Side-chain replacements in a nanobody designed against acyl carrier protein

The target is acyl carrier protein: MATFDDVKAVVAEQLSIDADAVKMESKIIEDLGADSLDVVELIMALEEKFEVEIPDSDAEKLIKIEDVVNYIDNLKK

The starting nanobody, numbered sequentially rather than by an antibody scheme, is: QLQLVESGGGLVQAGGSMRLSCAASRNIRRLDVGWHRQAPGKQRELVAKIARDGIDYADSVKGRFTISRDNTKNTVYLQMNSLKVEDTAVYYCAAEIVFIHVTYWGQGTQVTVSS

In silico complex, binder last:
């Protein structure tokens, strides 16, 4: 789906990893190797890419890539 | 990983003004950034905090201190006016990632207010 492809590209760039390593079930910290500041910068990059604002209360729930994809898709509805 | 470097401290006469700077090594626009101080023999206390949604001041500094942020320089400032001897302390910059509960601290800068 288009949202996942966009999210995958942002994540791969921010974390300097192969886009093919990014799966819907991937946990951002545990599986993709992000630290706390990486997560903050990833959130900012996602806000910029999708032109949205992500409150801290929502950001804390974004553990897996699928959480991000679902979050963004729900904003588009 | 996030480094915070305070500057601008020193000696100032009571009634004077001083501006502290806190330069961050990474983008801080999404973080809660604040100033704390610790006087000799006292516990560290919050002085001022700037977040995405607001600014808080300790009652003891309201009207005298102003916190501001320059996101293009990744820097937070504390403008201190009408300084009192009781403002003498080491001032620490702190940056908090609220949704992960992580706080980063600077090394501190001494502010001494002489009568």

All structures and binding outcomes described here are computed predictions, and none has been checked by experiment.

The first variant, V102I in CDR3, leaves predicted binding essentially unchanged. Valine and the slightly larger isoleucine each only graze target S36. Elsewhere, binder I97 gains packing on target L37, while binder R52 loses its salt bridge to target E47. The starting design is retained.

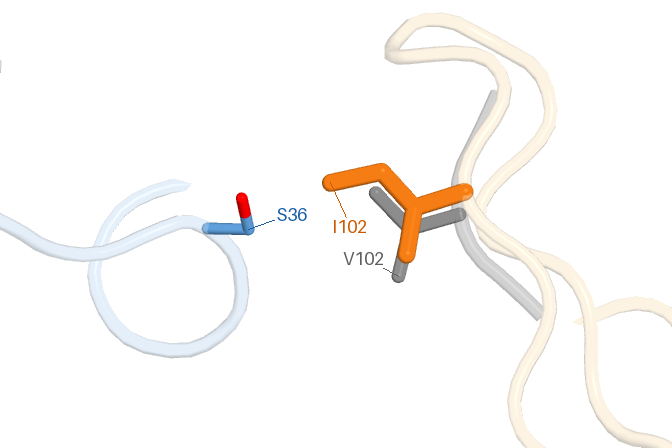
V102I beside target S36, with the old side chain in gray, the new one in orange and the target in blue. Dashes in these pictures mark polar contacts in a single prediction; only those that persist from model to model count as bonds in the text.

With I100L in CDR3, the nanobody is more likely to bind, by the model. Isoleucine rests against target S36, whereas leucine also reaches target V39. Moving the branch point away from the backbone may suit this surface, although the bridge from binder R52 to target E47 is lost. I100L is carried forward.

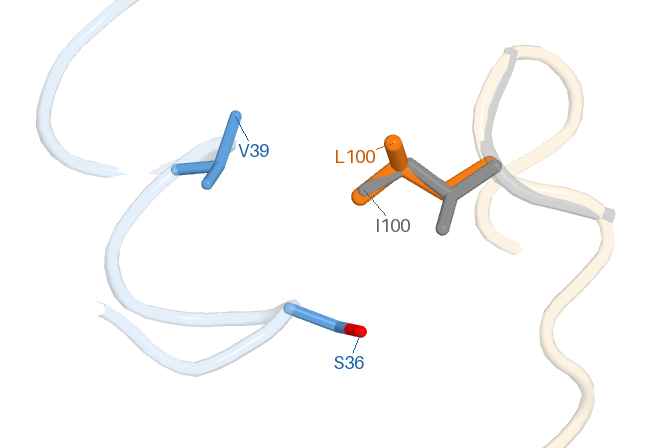
I100L with target S36 and V39.

V102I, now made alongside L100, improves predicted binding and is kept. Position 102 still only brushes target S36, but binder V98 comes to rest on target D56 and binder L100 leaves target V39. The differing results of the same replacement suggest an indirect effect that depends on the rest of CDR3.

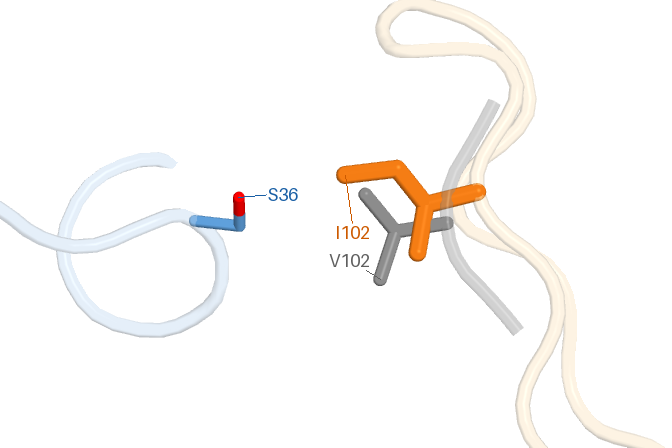
V102I next to target S36.

The CDR2 variant R52L is inferior by the score. In the best design so far, R52 again forms a salt bridge with target E47, as well as with E53, and hydrogen bonds to the backbone of target I54. Leucine, shorter and uncharged, keeps no lasting contact, and binder V98 also loses its packing on target D56. This acidic patch appears to favor a long, positive hydrogen-bond donor, and R52 stays.

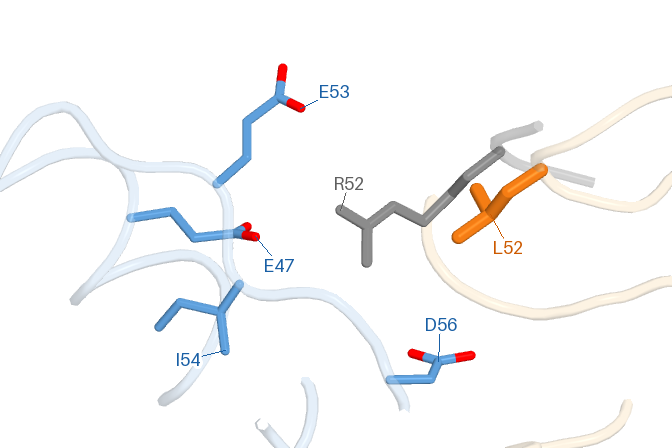
R52L with target E47, E53, I54 and D56.

R30W+L31I+Y104F, spanning CDR1 and CDR3, greatly reduces predicted binding. Binder R30 lies across target V40, I43 and M44, pairs with E47 and D56, and hydrogen bonds to the I54 backbone; tryptophan retains only the M44 contact. Binder I31 meets target V40 as leucine does, while F104 gives up the tyrosine's faint contact with target S36 and L37. New polar contacts, from binder Q1 to the target S36 backbone and from binder R26 to target D35, do not compensate. Position 30 shows the largest loss, but its effect is not isolated.

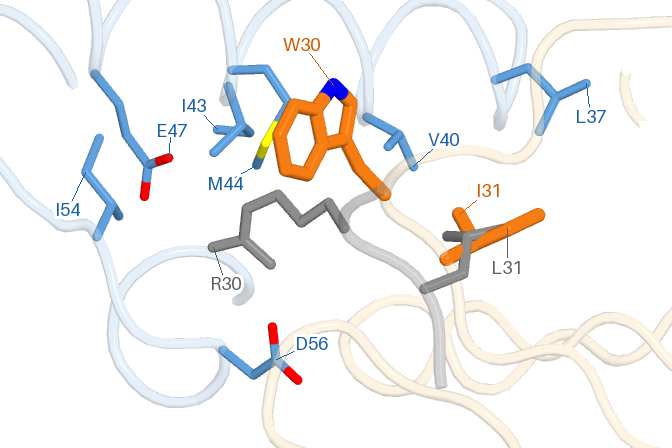
R30W+L31I among target residues including V40, I43, M44, E47 and D56.

By the model, R26K+L31V+F99T is far less likely to bind. In the best design so far, CDR1 residue R26 lies against target L37 and pairs with D38 and E41, while binder L31 touches target V40. Binder F99 in CDR3 covers target V39, V40, D56, A59 and E60. The variant cannot be placed reliably on the target, so its contacts are unknown and no single replacement can be blamed.

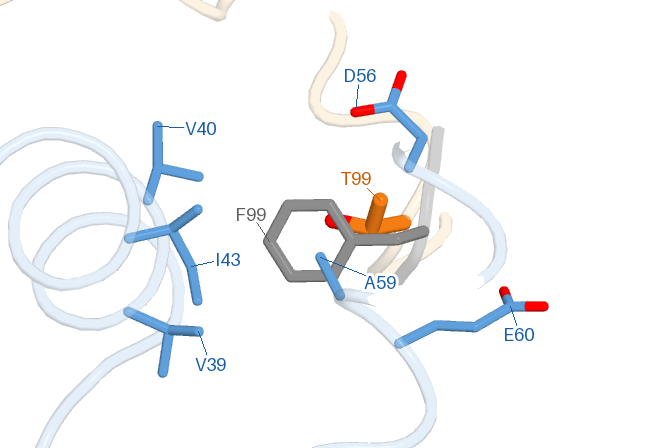
F99T with target V39, V40, I43, D56, A59 and E60.

The CDR3 pair V98T+Y104Q is also far inferior by the score. Binder V98 normally leans on target D56, and Y104 skims target S36 and L37. Threonine makes the first position polar and glutamine removes the ring from the second. No dependable bound arrangement emerges, a larger effect than these modest contacts explain.

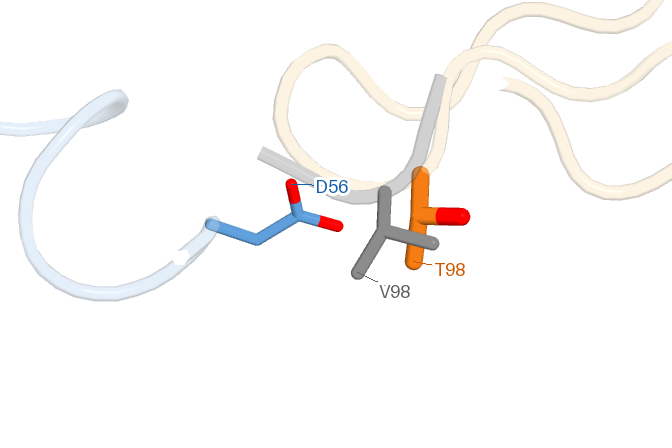
V98T beside target D56.

Predicted binding falls sharply with V98M alone. Although methionine is longer than valine, it makes only glancing contact with target D56. A compact, nonpolar, beta-branched residue may be needed to hold the shape of CDR3, which would also fit the threonine-containing variant. V98 is retained.

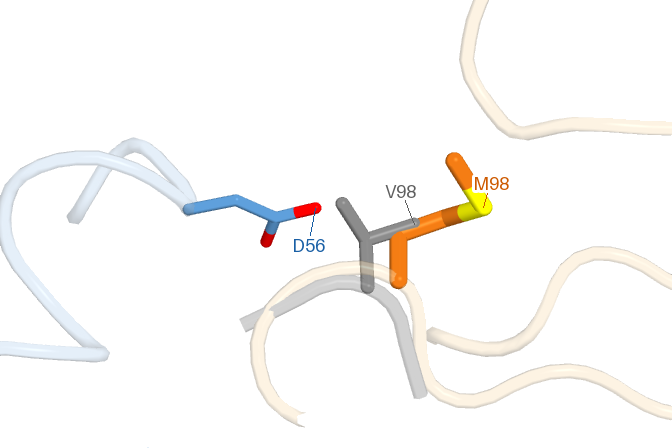
V98M beside target D56.

F99N makes the nanobody much less likely to bind, by the model. The phenyl ring spans target V39 and V40 on one helix and D56, A59 and E60 on another. With a small polar amide in its place, the complex has no trustworthy predicted geometry, suggesting that the ring serves as an anchor.

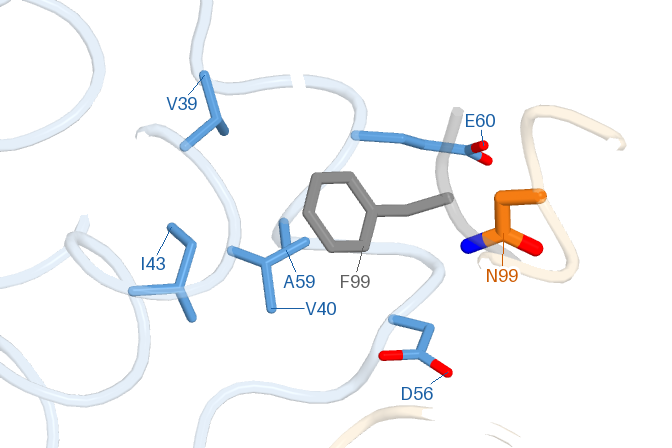
F99N among target V39, V40, I43, D56, A59 and E60.

F99H is markedly inferior by the score. Histidine keeps contact with target D56, A59 and E60 and adds I43, but it loses V39 and V40. A flat ring alone therefore seems insufficient, and the target's valines probably favor the larger, less polar ring of phenylalanine.

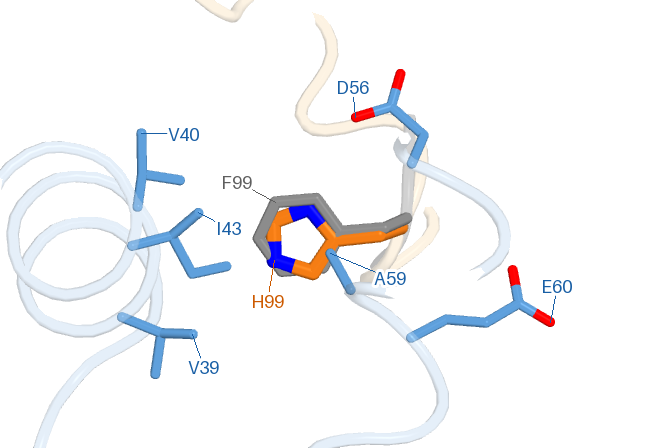
F99H among target V39, V40, I43, D56, A59 and E60.

On its own, R26K in CDR1 reduces predicted binding. Lysine preserves the positive charge and the packing on target L37, yet the salt bridges to target D38 and E41 disappear. Its shorter reach and compact amino group may be unable to engage these carboxylates as the broad guanidinium group does.

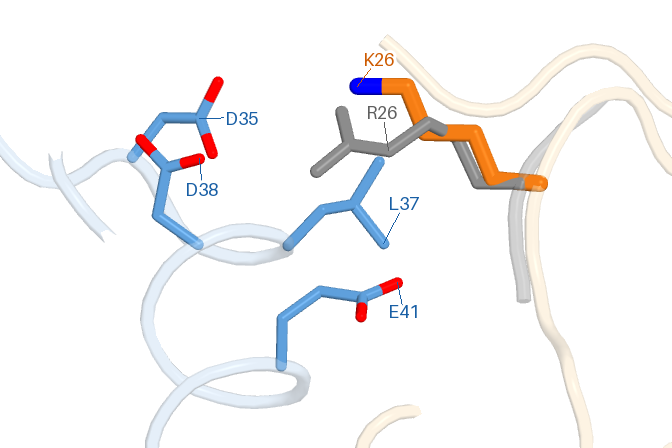
R26K with target D35, L37, D38 and E41.

A large reduction in predicted binding follows F99V. Valine is hydrophobic but probably too short to stretch from target V39 and V40 to A59 and E60, and the model finds no convincing placement for the nanobody. Size appears to matter here along with nonpolar character.

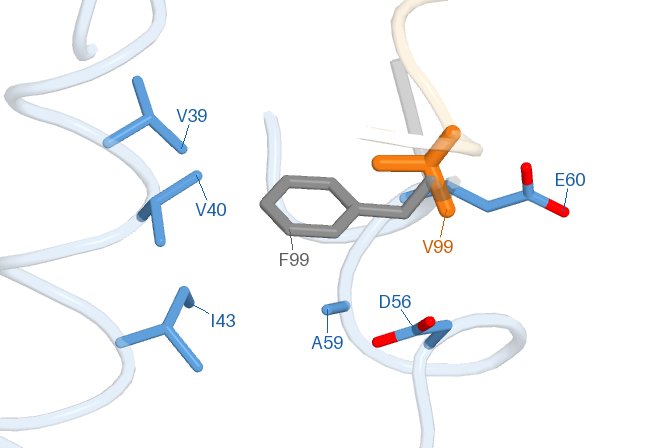
F99V with target V39, V40, I43, D56, A59 and E60.

R30Y+R52N+F99E, which alters every CDR, is far less likely to bind, by the model. It removes the arginines that pair with target E47, E53 and D56, and exchanges the phenyl ring near target D56 and E60 for a carboxylate. Charge repulsion and lost packing are plausible causes, but the bound structure is too uncertain to show new contacts.

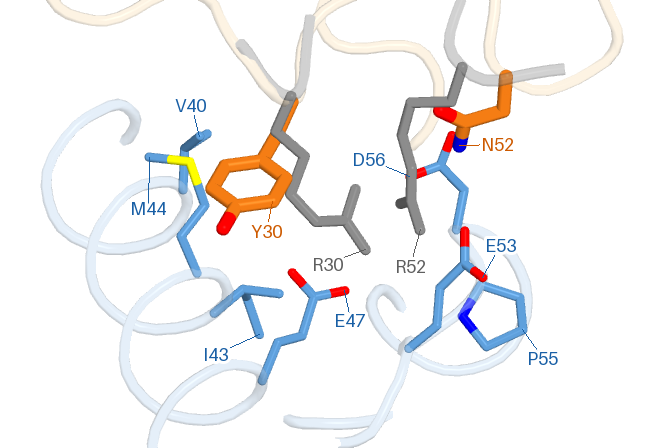
R30Y+R52N laid onto the earlier design's pose, with target residues including M44, E47, E53 and D56.

F99R ranks as far inferior by the score. Arginine could in principle pair with target D56 or E60, but no reliable complex is predicted. Despite these acidic neighbors, the site seems to call for nonpolar packing, and F99 remains in place.

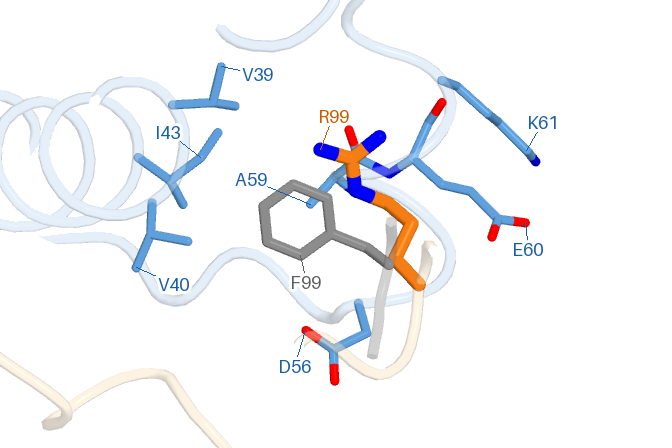
F99R laid onto the earlier design's pose, with target residues including V39, V40, D56 and E60.

Predicted binding is about the same with D32E+I102E+T103Y. Binder E102 forms a hydrogen bond to target S36, which isoleucine only grazes, and binder I97 gains packing on target L37. Positions 32 in CDR1 and 103 in CDR3 have no persistent target contact before or after. The added negative charge may offset the gains against this acidic target, and the variant is not carried forward.

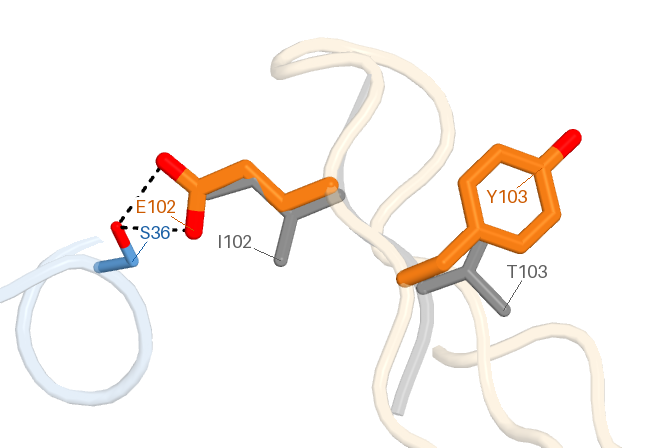
I102E+T103Y with target S36.

R30Y alone strongly reduces predicted binding. Like tryptophan, tyrosine holds on to target M44 but loses V40 and I43, along with the arginine's polar contacts to target E47, D56 and I54. A new salt bridge from binder R26 to target D35 does not make up for this. A rigid ring apparently fits poorly where the arginine's aliphatic stem lies.

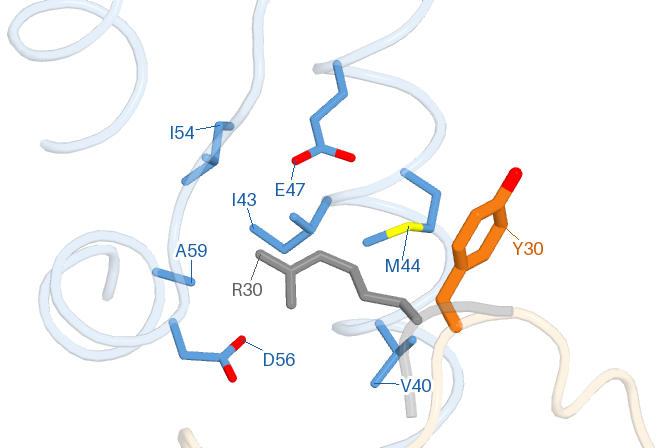
R30Y among target residues including V40, I43, M44, E47 and D56.

R30I+H101Y is superior by the score and becomes the best design so far. Binder I30 gives up the arginine's polar contacts but, unlike the aromatic replacements, preserves packing on target V40, I43 and M44. In CDR3, Y101 hydrogen bonds to target E60, which histidine scarcely reaches. Binder F99 adds target I43 and binder R29 regains a salt bridge to target E47, while binder R26 loses target D38 and binder D32 comes close to the like-charged target D56. Neither replacement is tested alone, but the result suggests that position 30 can do without charge if its nonpolar contacts survive.

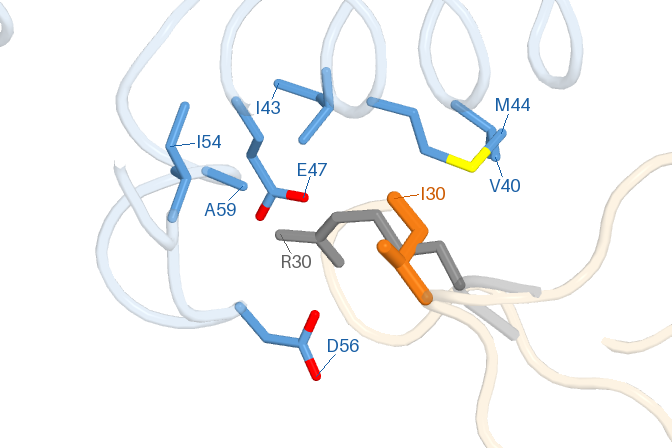
R30I among target residues including V40, I43, M44, E47 and D56.

R26N+A51S+D53G improves predicted binding, and all three replacements are kept. Binder N26 only brushes target L37 and E41, where arginine provides packing and a salt bridge. Binder positions 51 and 53 in CDR2 make no stable target contact in either form, so the contacts do not explain the gain. These positions flank R52 and might alter the conformation of its loop. Unlike in the R26K variant, the arginine being replaced has already lost target D38, which may make it easier to spare.

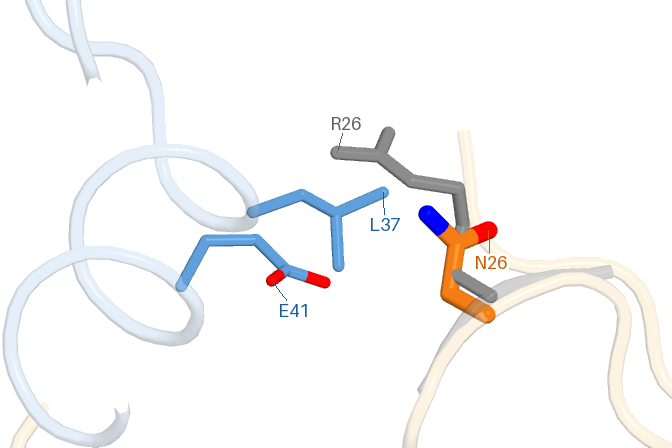
R26N with target L37 and E41.

D32Y+L100I is much less likely to bind, by the model, and is discarded. Tyrosine removes the like charge near target D56 but hardly touches that residue. Binder L100, which by now lies against target V39 again as well as S36, reverts to an isoleucine that meets only S36, and binder Y101 loses its packing on target E60. The result agrees with the earlier preference for leucine, although the bulky tyrosine may contribute.

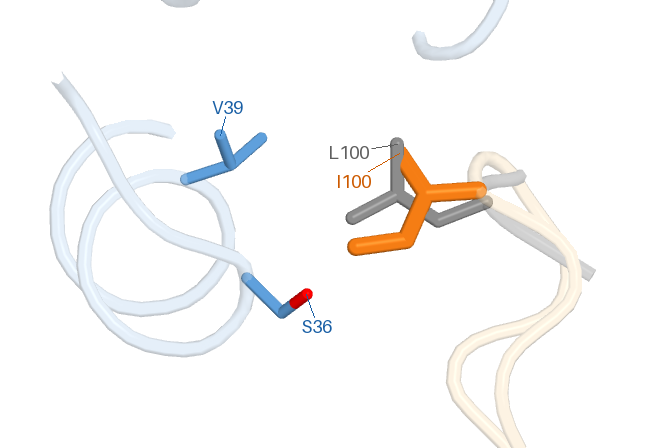
L100I with target S36 and V39.

The best design overall carries R26N+R30I+A51S+D53G+I100L+H101Y+V102I. It is far superior to the starting design by the score, and its interface is predicted with confidence. Its sequence is: QLQLVESGGGLVQAGGSMRLSCAASNNIRILDVGWHRQAPGKQRELVAKISRGGIDYADSVKGRFTISRDNTKNTVYLQMNSLKVEDTAVYYCAAEIVFLYITYWGQGTQVTVSS

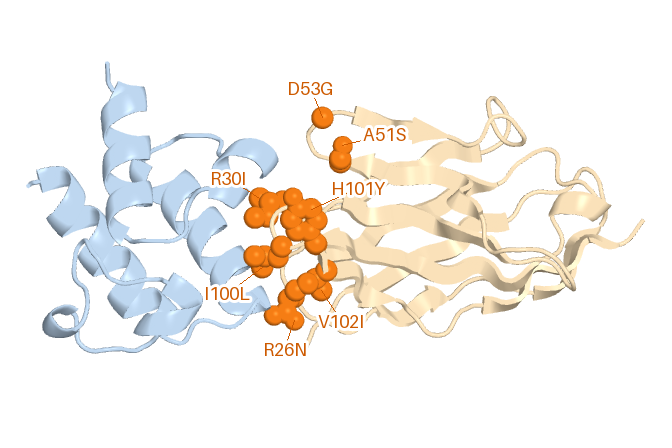
The whole final complex, with the target in pale blue, the binder in pale orange and side chains that differ from the start as orange spheres.

The predictions favor a binder that covers the target's largely nonpolar helical face, from S36 to M44, and offers polar partners to the acidic residues beside it. Binder F99 is central, bridging target V39, V40 and I43 to D56, A59 and E60, and no replacement tried there matches phenylalanine. Aliphatic side chains supply much of the remaining packing: binder I30 on target V40, I43 and M44, L31 and I97 on V40, V98 on D56, and L100 on S36 and V39. Binder L2 and N27 extend the interface to target L37 and M44, respectively.

At the acidic edge, the predictions favor arginine at binder position 52, reaching target E47, E53 and the I54 backbone. The best design also pairs binder R29 with target E47 and binder Y101 with target E60, though their separate contributions are untested. Arginines 26 and 30 are dispensable in the combinations kept. The changes to avoid, by the model, are small, polar or charged residues at 99, bulky aromatics at 30, methionine at 98, loss of the arginine at 52, a return to isoleucine at 100, and lysine in place of an R26 that pairs with target D38 and E41.